Scientist: Which surface of the target, a YqaI-like protein from Paenibacillaceae, are we covering with this nanobody?

The target sequence is: MSVKIAIVEKKLSGEMKTIHEAIWNDTQISALDHANYLLVDGQEYEMLEGRLNVNSGLLEILVAAVIEDRETNKTEAD

The starting binder is: DVQLVESGGGLVQAGGSLRLSCAASGFTSDNYSSYWGRQAPGKGREWVSGIYFPDGRIAYASSVKGRFTISRDNAKNTLYLQMNNLKPEDTALYYCARREKRPGNRFFKEYWGQGTQVTVSS

Colleague: A patch of strands, flanking loops and a little helix, mixing acidic and hydrophobic side chains. Every structure and binding outcome here is computed, not measured. Numbering runs sequentially along each chain, without an antibody scheme.

Scientist: The starting binder has no reliable pose, so its residues have no assignable contacts. The first step is F108W in CDR3. True or false: it binds about as well as the start?

Colleague: True, as predicted, so the start remains the running best. Trp108 does meet target Tyr37, Glu46 and Met47, and hydrogen-bonds to the target backbone at Asn36 and Met47, without evident benefit.

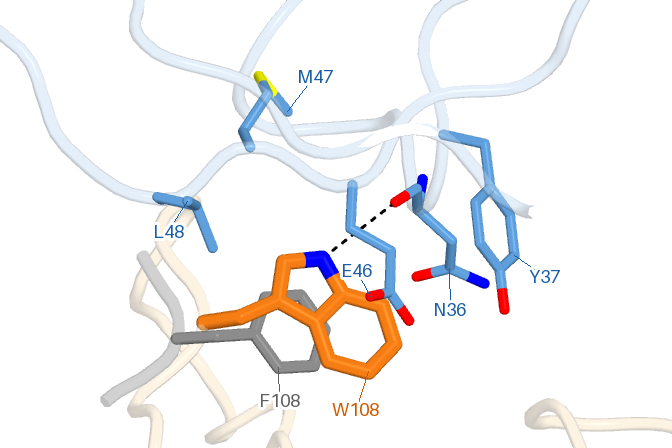
F108W, with the old side chain gray, the new one orange, and target residues including Asn36, Tyr37, Glu46 and Met47 blue. Each close-up shows one of several predicted models, with close polar atoms joined by dashes; only those that persist from model to model count as bonds in the text.

Scientist: Is R106W, also in CDR3, an improvement?

Colleague: No, it's predicted to be on par. Trading charge for a large ring leaves the pose unresolved.

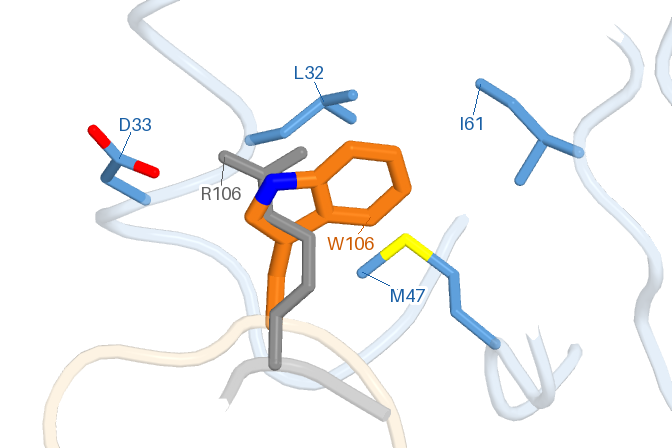
R106W beside target Leu32, Asp33, Met47 and Ile61.

Scientist: True or false: with R102P+R106I in CDR3, the binder falls behind the running best?

Colleague: False; modelled binding holds level. Ile106 rests against target Leu32 and Asp33, while Pro102 finds no lasting partner.

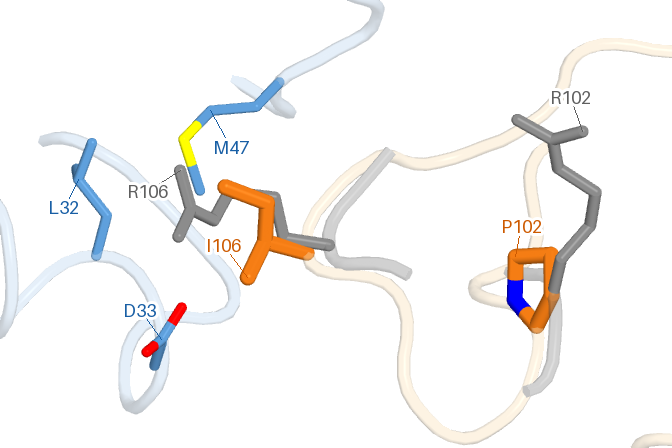
R102P+R106I with target Leu32, Asp33 and Met47.

Scientist: Would P54Y+R106Y, in CDR2 and CDR3, be expected to raise or lower binding?

Colleague: Lower it, most likely. Neither tyrosine can be placed reliably, so contacts don't explain why.

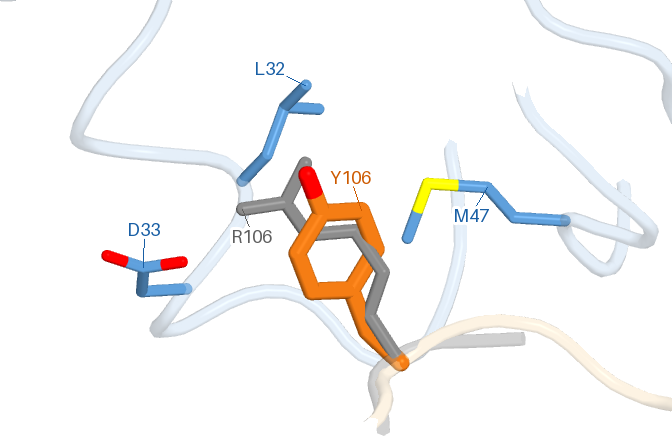
R106Y near target Leu32, Asp33 and Met47.

Scientist: True or false: Y52W+R57I in CDR2 strengthens binding?

Colleague: False; predicted binding is essentially unchanged, and the pose stays uncertain.

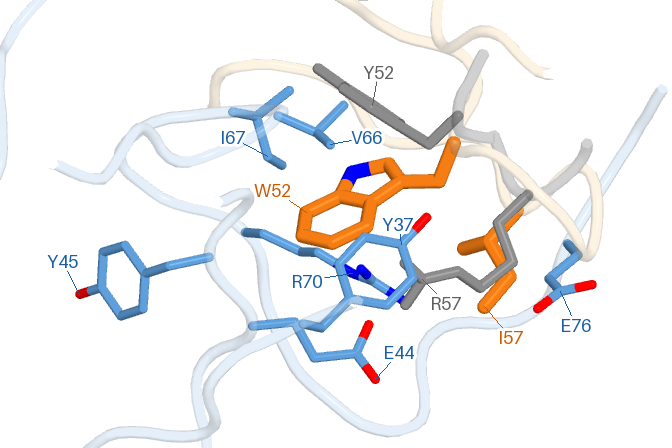
Y52W+R57I with target residues including Tyr37, Glu44, Val66 and Ile67.

Scientist: What happens with the CDR3 charge reversal R106D?

Colleague: Binding is expected to stay put. The acidic side chain doesn't settle the pose either.

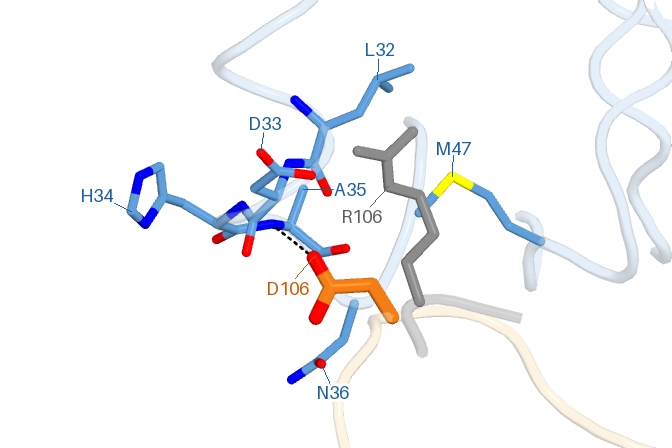
R106D beside target Leu32 through Asn36, and Met47.

Scientist: Y35R+R57G changes CDR1 and CDR2. Does it bind about as well as the running best?

Colleague: Yes, in the predictions. Arg35 forms a salt bridge with target Glu46, and Gly57 has no consistent contact. No edit so far is carried forward.

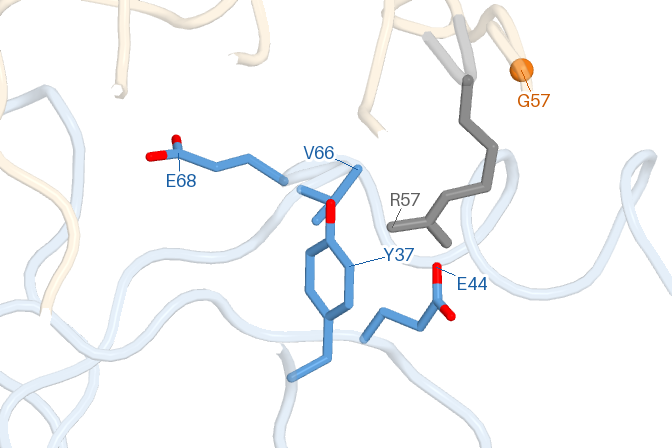
R57G with target Tyr37, Glu44, Val66 and Glu68.

Scientist: Is A59G+R106I, in CDR2 and CDR3, an improvement?

Colleague: Yes, a predicted improvement, and it becomes the running best. Gly59 makes a backbone hydrogen bond with target Ile67, and Ile106 lies against target Leu32, Asp33 and Met47. Glycine may let the backbones approach while isoleucine suits a partly hydrophobic patch. Ile106 brought no gain alongside Pro102, though, and neither edit can be credited alone.

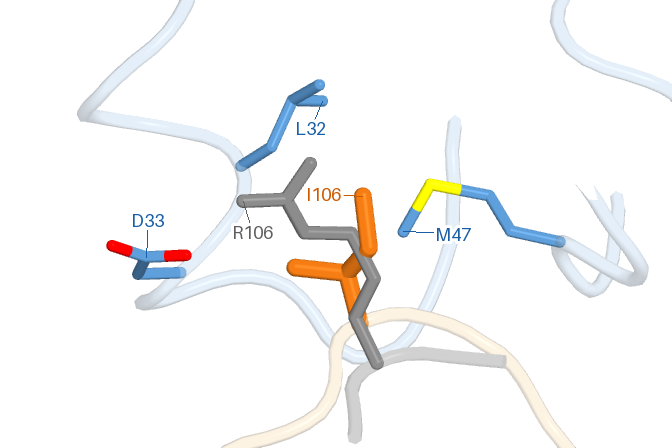
R106I beside target Leu32, Asp33 and Met47.

Scientist: In that design, CDR3's Phe107 lies along the target strand from Met47 to Gly50. True or false: with F107L, the binder no longer binds as well?

Colleague: True, it's predicted to bind less well, and the pose becomes uncertain. A flat ring may cover that strand better than branched leucine.

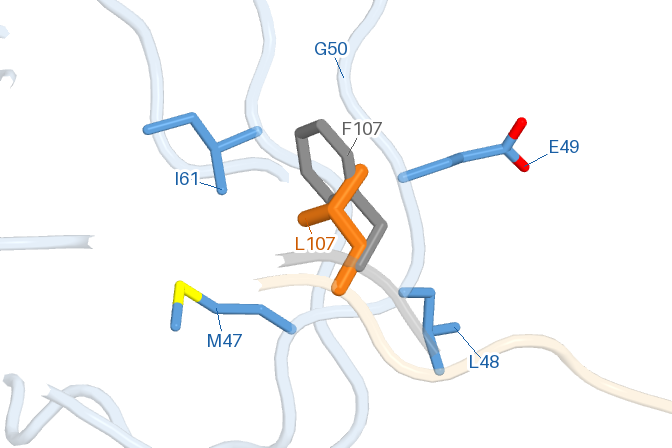
F107L with target Met47 through Gly50, and Ile61.

Scientist: CDR2's Ile58 bonds backbone to backbone with target Asp69. CDR3's Arg99 forms a salt bridge with target Glu46 and touches Leu48. Would I58H+R99W raise or lower binding?

Colleague: Lower it sharply, the predictions say, leaving no dependable pose. Losing the charge pair is a plausible cause, though His58 may contribute.

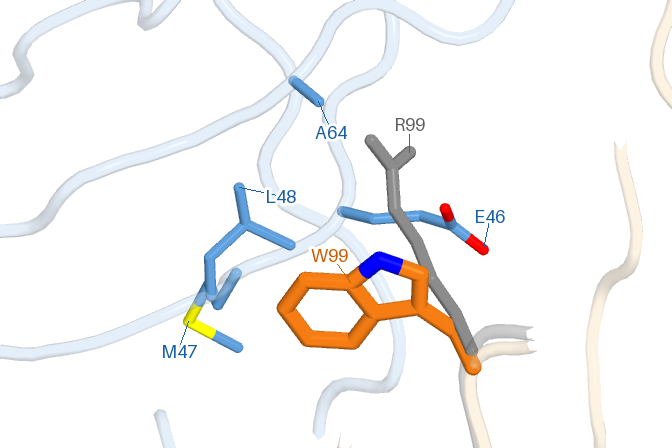
R99W, overlaid on the earlier design's pose, with target Glu46, Met47, Leu48 and Ala64.

Scientist: CDR1's Tyr35 touches target Leu12, and binder Phe107 covers the target strand. True or false: Y35F+F107R strengthens binding?

Colleague: False; computed binding is essentially unchanged, so the pair isn't kept. Phe35 still meets target Leu12, while Arg107 only grazes target Met47 and Leu48. Binder Arg45 gains a backbone hydrogen bond with target Ser13, which might offset the lost packing.

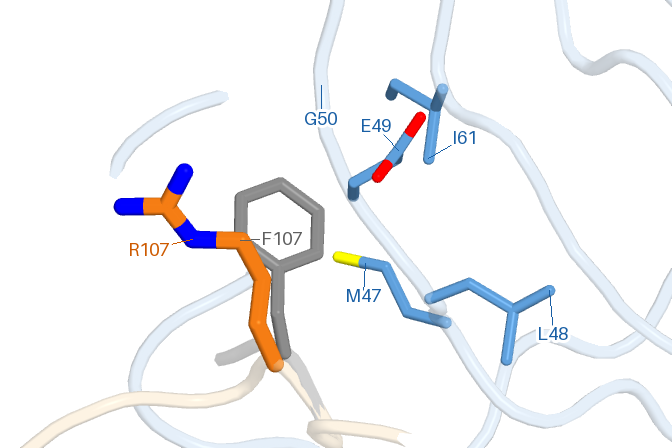
F107R with target Met47 through Gly50, and Ile61.

Scientist: CDR2's Gly59 has its backbone bond to target Ile67, while CDR3's Asn105 has no regular partner. What happens with G59A+N105R?

Colleague: Predicted binding goes down, and the pose loses definition. Alanine's methyl group may hinder the backbone approach, but Arg105 could also be responsible.

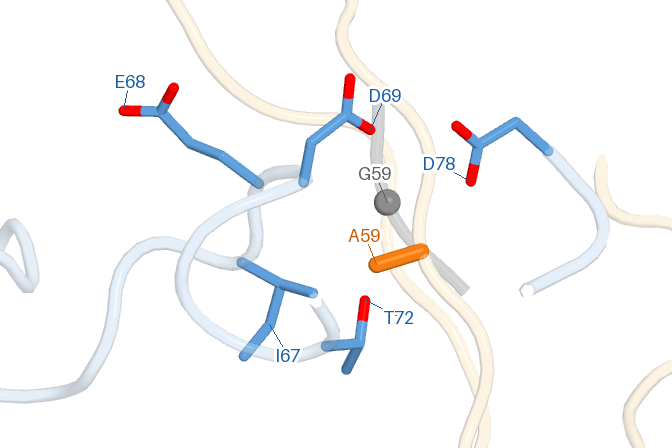
G59A near target residues including Ile67, Glu68 and Asp69.

Scientist: CDR2's Arg57 forms salt bridges with target Glu44 and Glu68. R57K+F107R replaces it and the strand-covering Phe107. True or false: this variant and the running best bind about equally?

Colleague: False; it's modelled as binding worse, with no clear placement. Lysine keeps the charge but may span two carboxylates less well than arginine. That's tentative, because F107R was tolerated only in the company of Y35F.

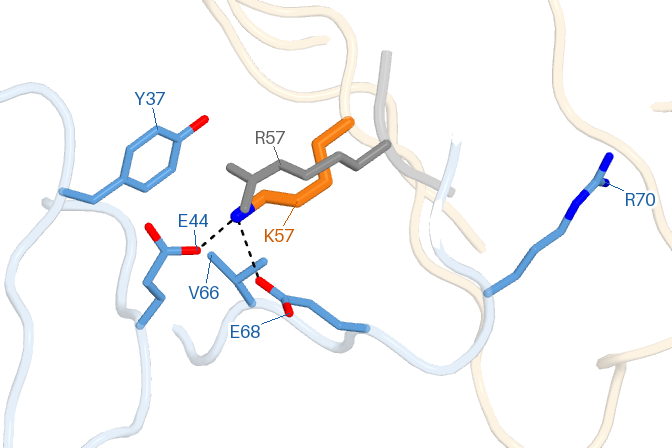
R57K with target residues including Glu44, Val66 and Glu68.

Scientist: In CDR3, Lys101 touches target Asn36, while Phe108 leans on target Glu46 and pairs backbones with Met47. Is K101D+F108N an improvement?

Colleague: No, it's a large predicted setback, without a trustworthy pose. Adding negative charge near an acidic surface and removing a hydrophobic side chain could both hurt.

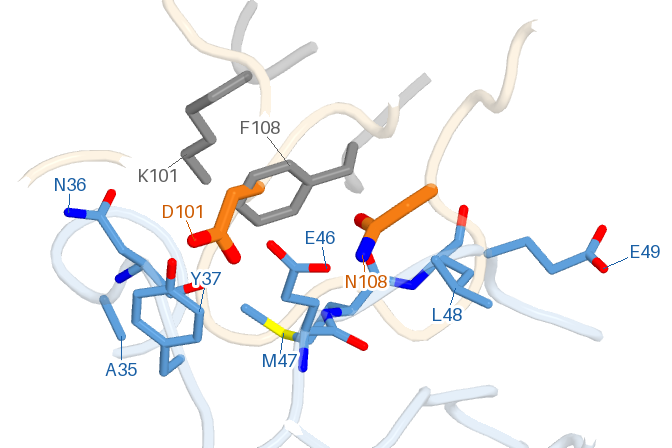
K101D+F108N, overlaid on the earlier design's pose, with target residues including Asn36, Glu46 and Met47.

Scientist: R99Y alone replaces the CDR3 arginine that meets target Glu46 and Leu48. True or false: it no longer binds as well as the running best?

Colleague: True, expected binding weakens and the pose is uncertain. Both designs with an aromatic residue here fare worse, suggesting that target Glu46 favors a positive partner.

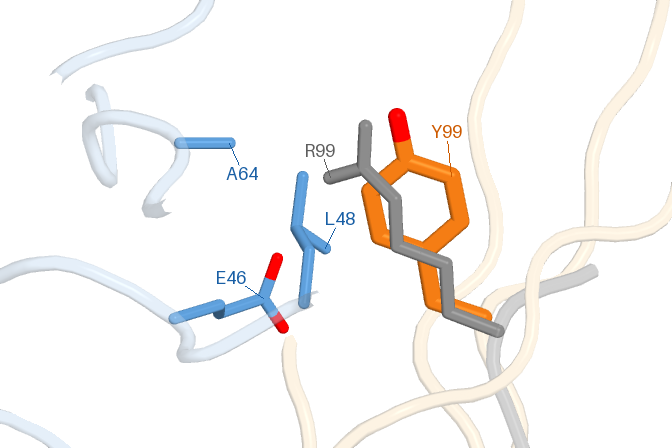
R99Y beside target Glu46, Leu48 and Ala64.

Scientist: Would F108L, replacing the CDR3 residue that contacts target Glu46 and Met47, raise or lower binding?

Colleague: Raise it greatly, by prediction, making this the running best. Leu108 keeps both the contact with target Glu46 and the backbone bond to Met47, so the contacts don't explain the gain. Perhaps a smaller hydrophobic group fits more comfortably beside the paired backbones; the larger tryptophan brought nothing to the starting design.

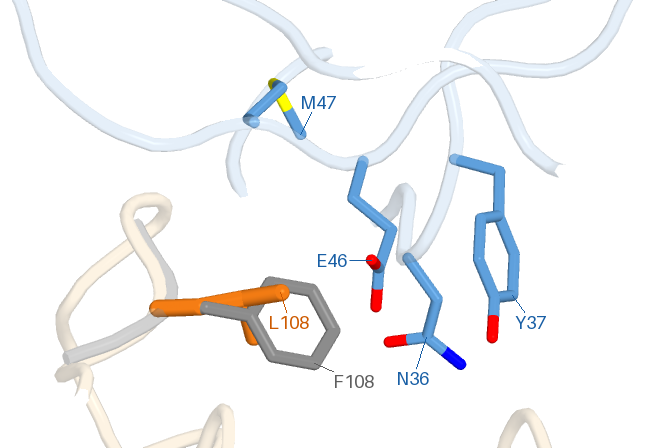
F108L with target Asn36, Tyr37, Glu46 and Met47.

Scientist: Now CDR1's Tyr35 touches target Leu12, and CDR3's Ile106 touches target Leu32 and Asp33. True or false: Y35F+I106P strengthens binding?

Colleague: True, modelled binding improves, and both edits join the running best. Phe35 stays against target Leu12, which binder Trp112 now reaches too. Pro106 contacts target Leu32, Asp33 and Met47. Proline may stiffen the loop, and phenylalanine may suit its nonpolar neighbor, but their contributions can't be separated.

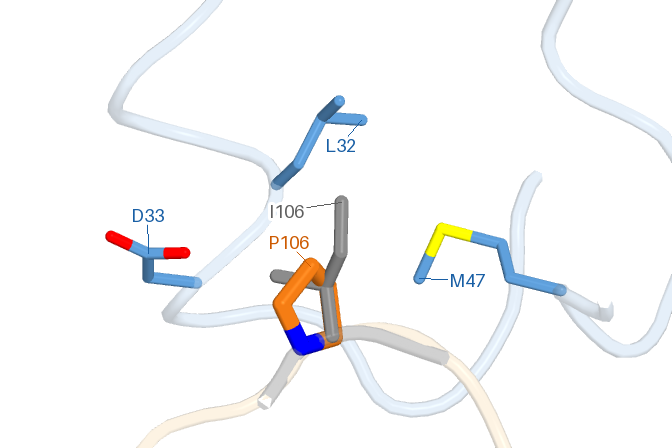
I106P beside target Leu32, Asp33 and Met47.

Scientist: CDR2's Tyr52 sits against target Glu46 and Val66 and hydrogen-bonds to the backbone of target Ile67. What happens with Y52W?

Colleague: Binding is predicted to go down, so the edit is dropped. Trp52 touches all three residues, but its hydrogen bond goes to target Glu46 instead, and binder Trp47 loses contact with target Leu12. The bulkier ring may shift an established interface, a cost that might not show in the unsettled starting design.

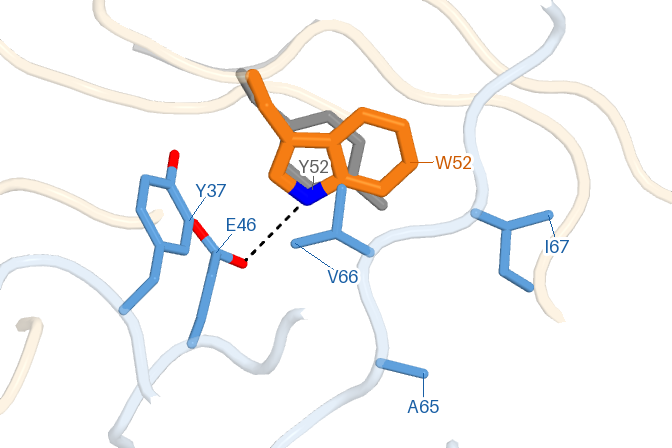
Y52W with target Tyr37, Glu46, Ala65, Val66 and Ile67.

Scientist: Which design is best overall?

Colleague: The one carrying Y35F+A59G+R106P+F108L relative to the start. It's predicted to bind far better, with a confidently modelled interface.

Its sequence is: DVQLVESGGGLVQAGGSLRLSCAASGFTSDNYSSFWGRQAPGKGREWVSGIYFPDGRIGYASSVKGRFTISRDNAKNTLYLQMNNLKPEDTALYYCARREKRPGNPFLKEYWGQGTQVTVSS

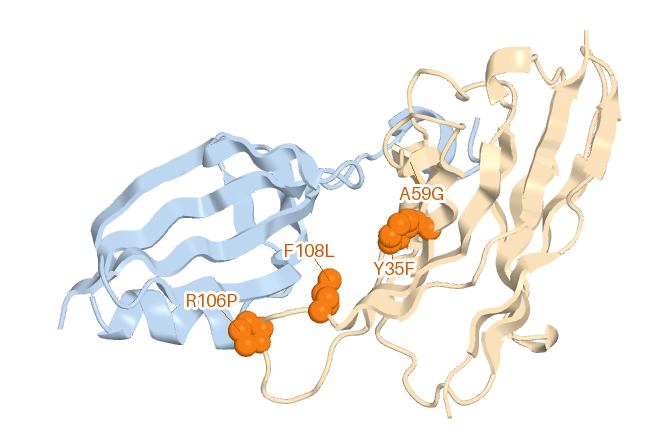
The whole final complex, with the target pale blue, the binder pale orange, and side chains that differ from the start as orange spheres.

Scientist: So what does this target want from a binder?

Colleague: The predictions favor positive partners for its acidic residues: binder Arg99 for target Glu46, Arg57 for target Glu44 and Glu68, and framework Lys65 for target Asp69. In CDR3, they favor compact, nonpolar Pro106 against the target helix, a ring at 107 along the strand and, most clearly, leucine at 108.

Binder Phe35 and framework Arg45, Trp47 and Trp112 gather around target Leu12, while binder Tyr52 supplies both packing and a hydrogen bond. Backbone pairing joins binder positions 45, 58 and 108 to target Ser13, Asp69 and Met47, respectively. Glycine at binder position 59 may help too, though it never changes alone and its backbone bond isn't among the final contacts.

The predictions argue against aromatics at binder position 99, leucine at 107 and tryptophan at 52, and against combining an acid at 101 with a polar residue at 108. A bigger side chain or an extra contact doesn't by itself improve predicted binding.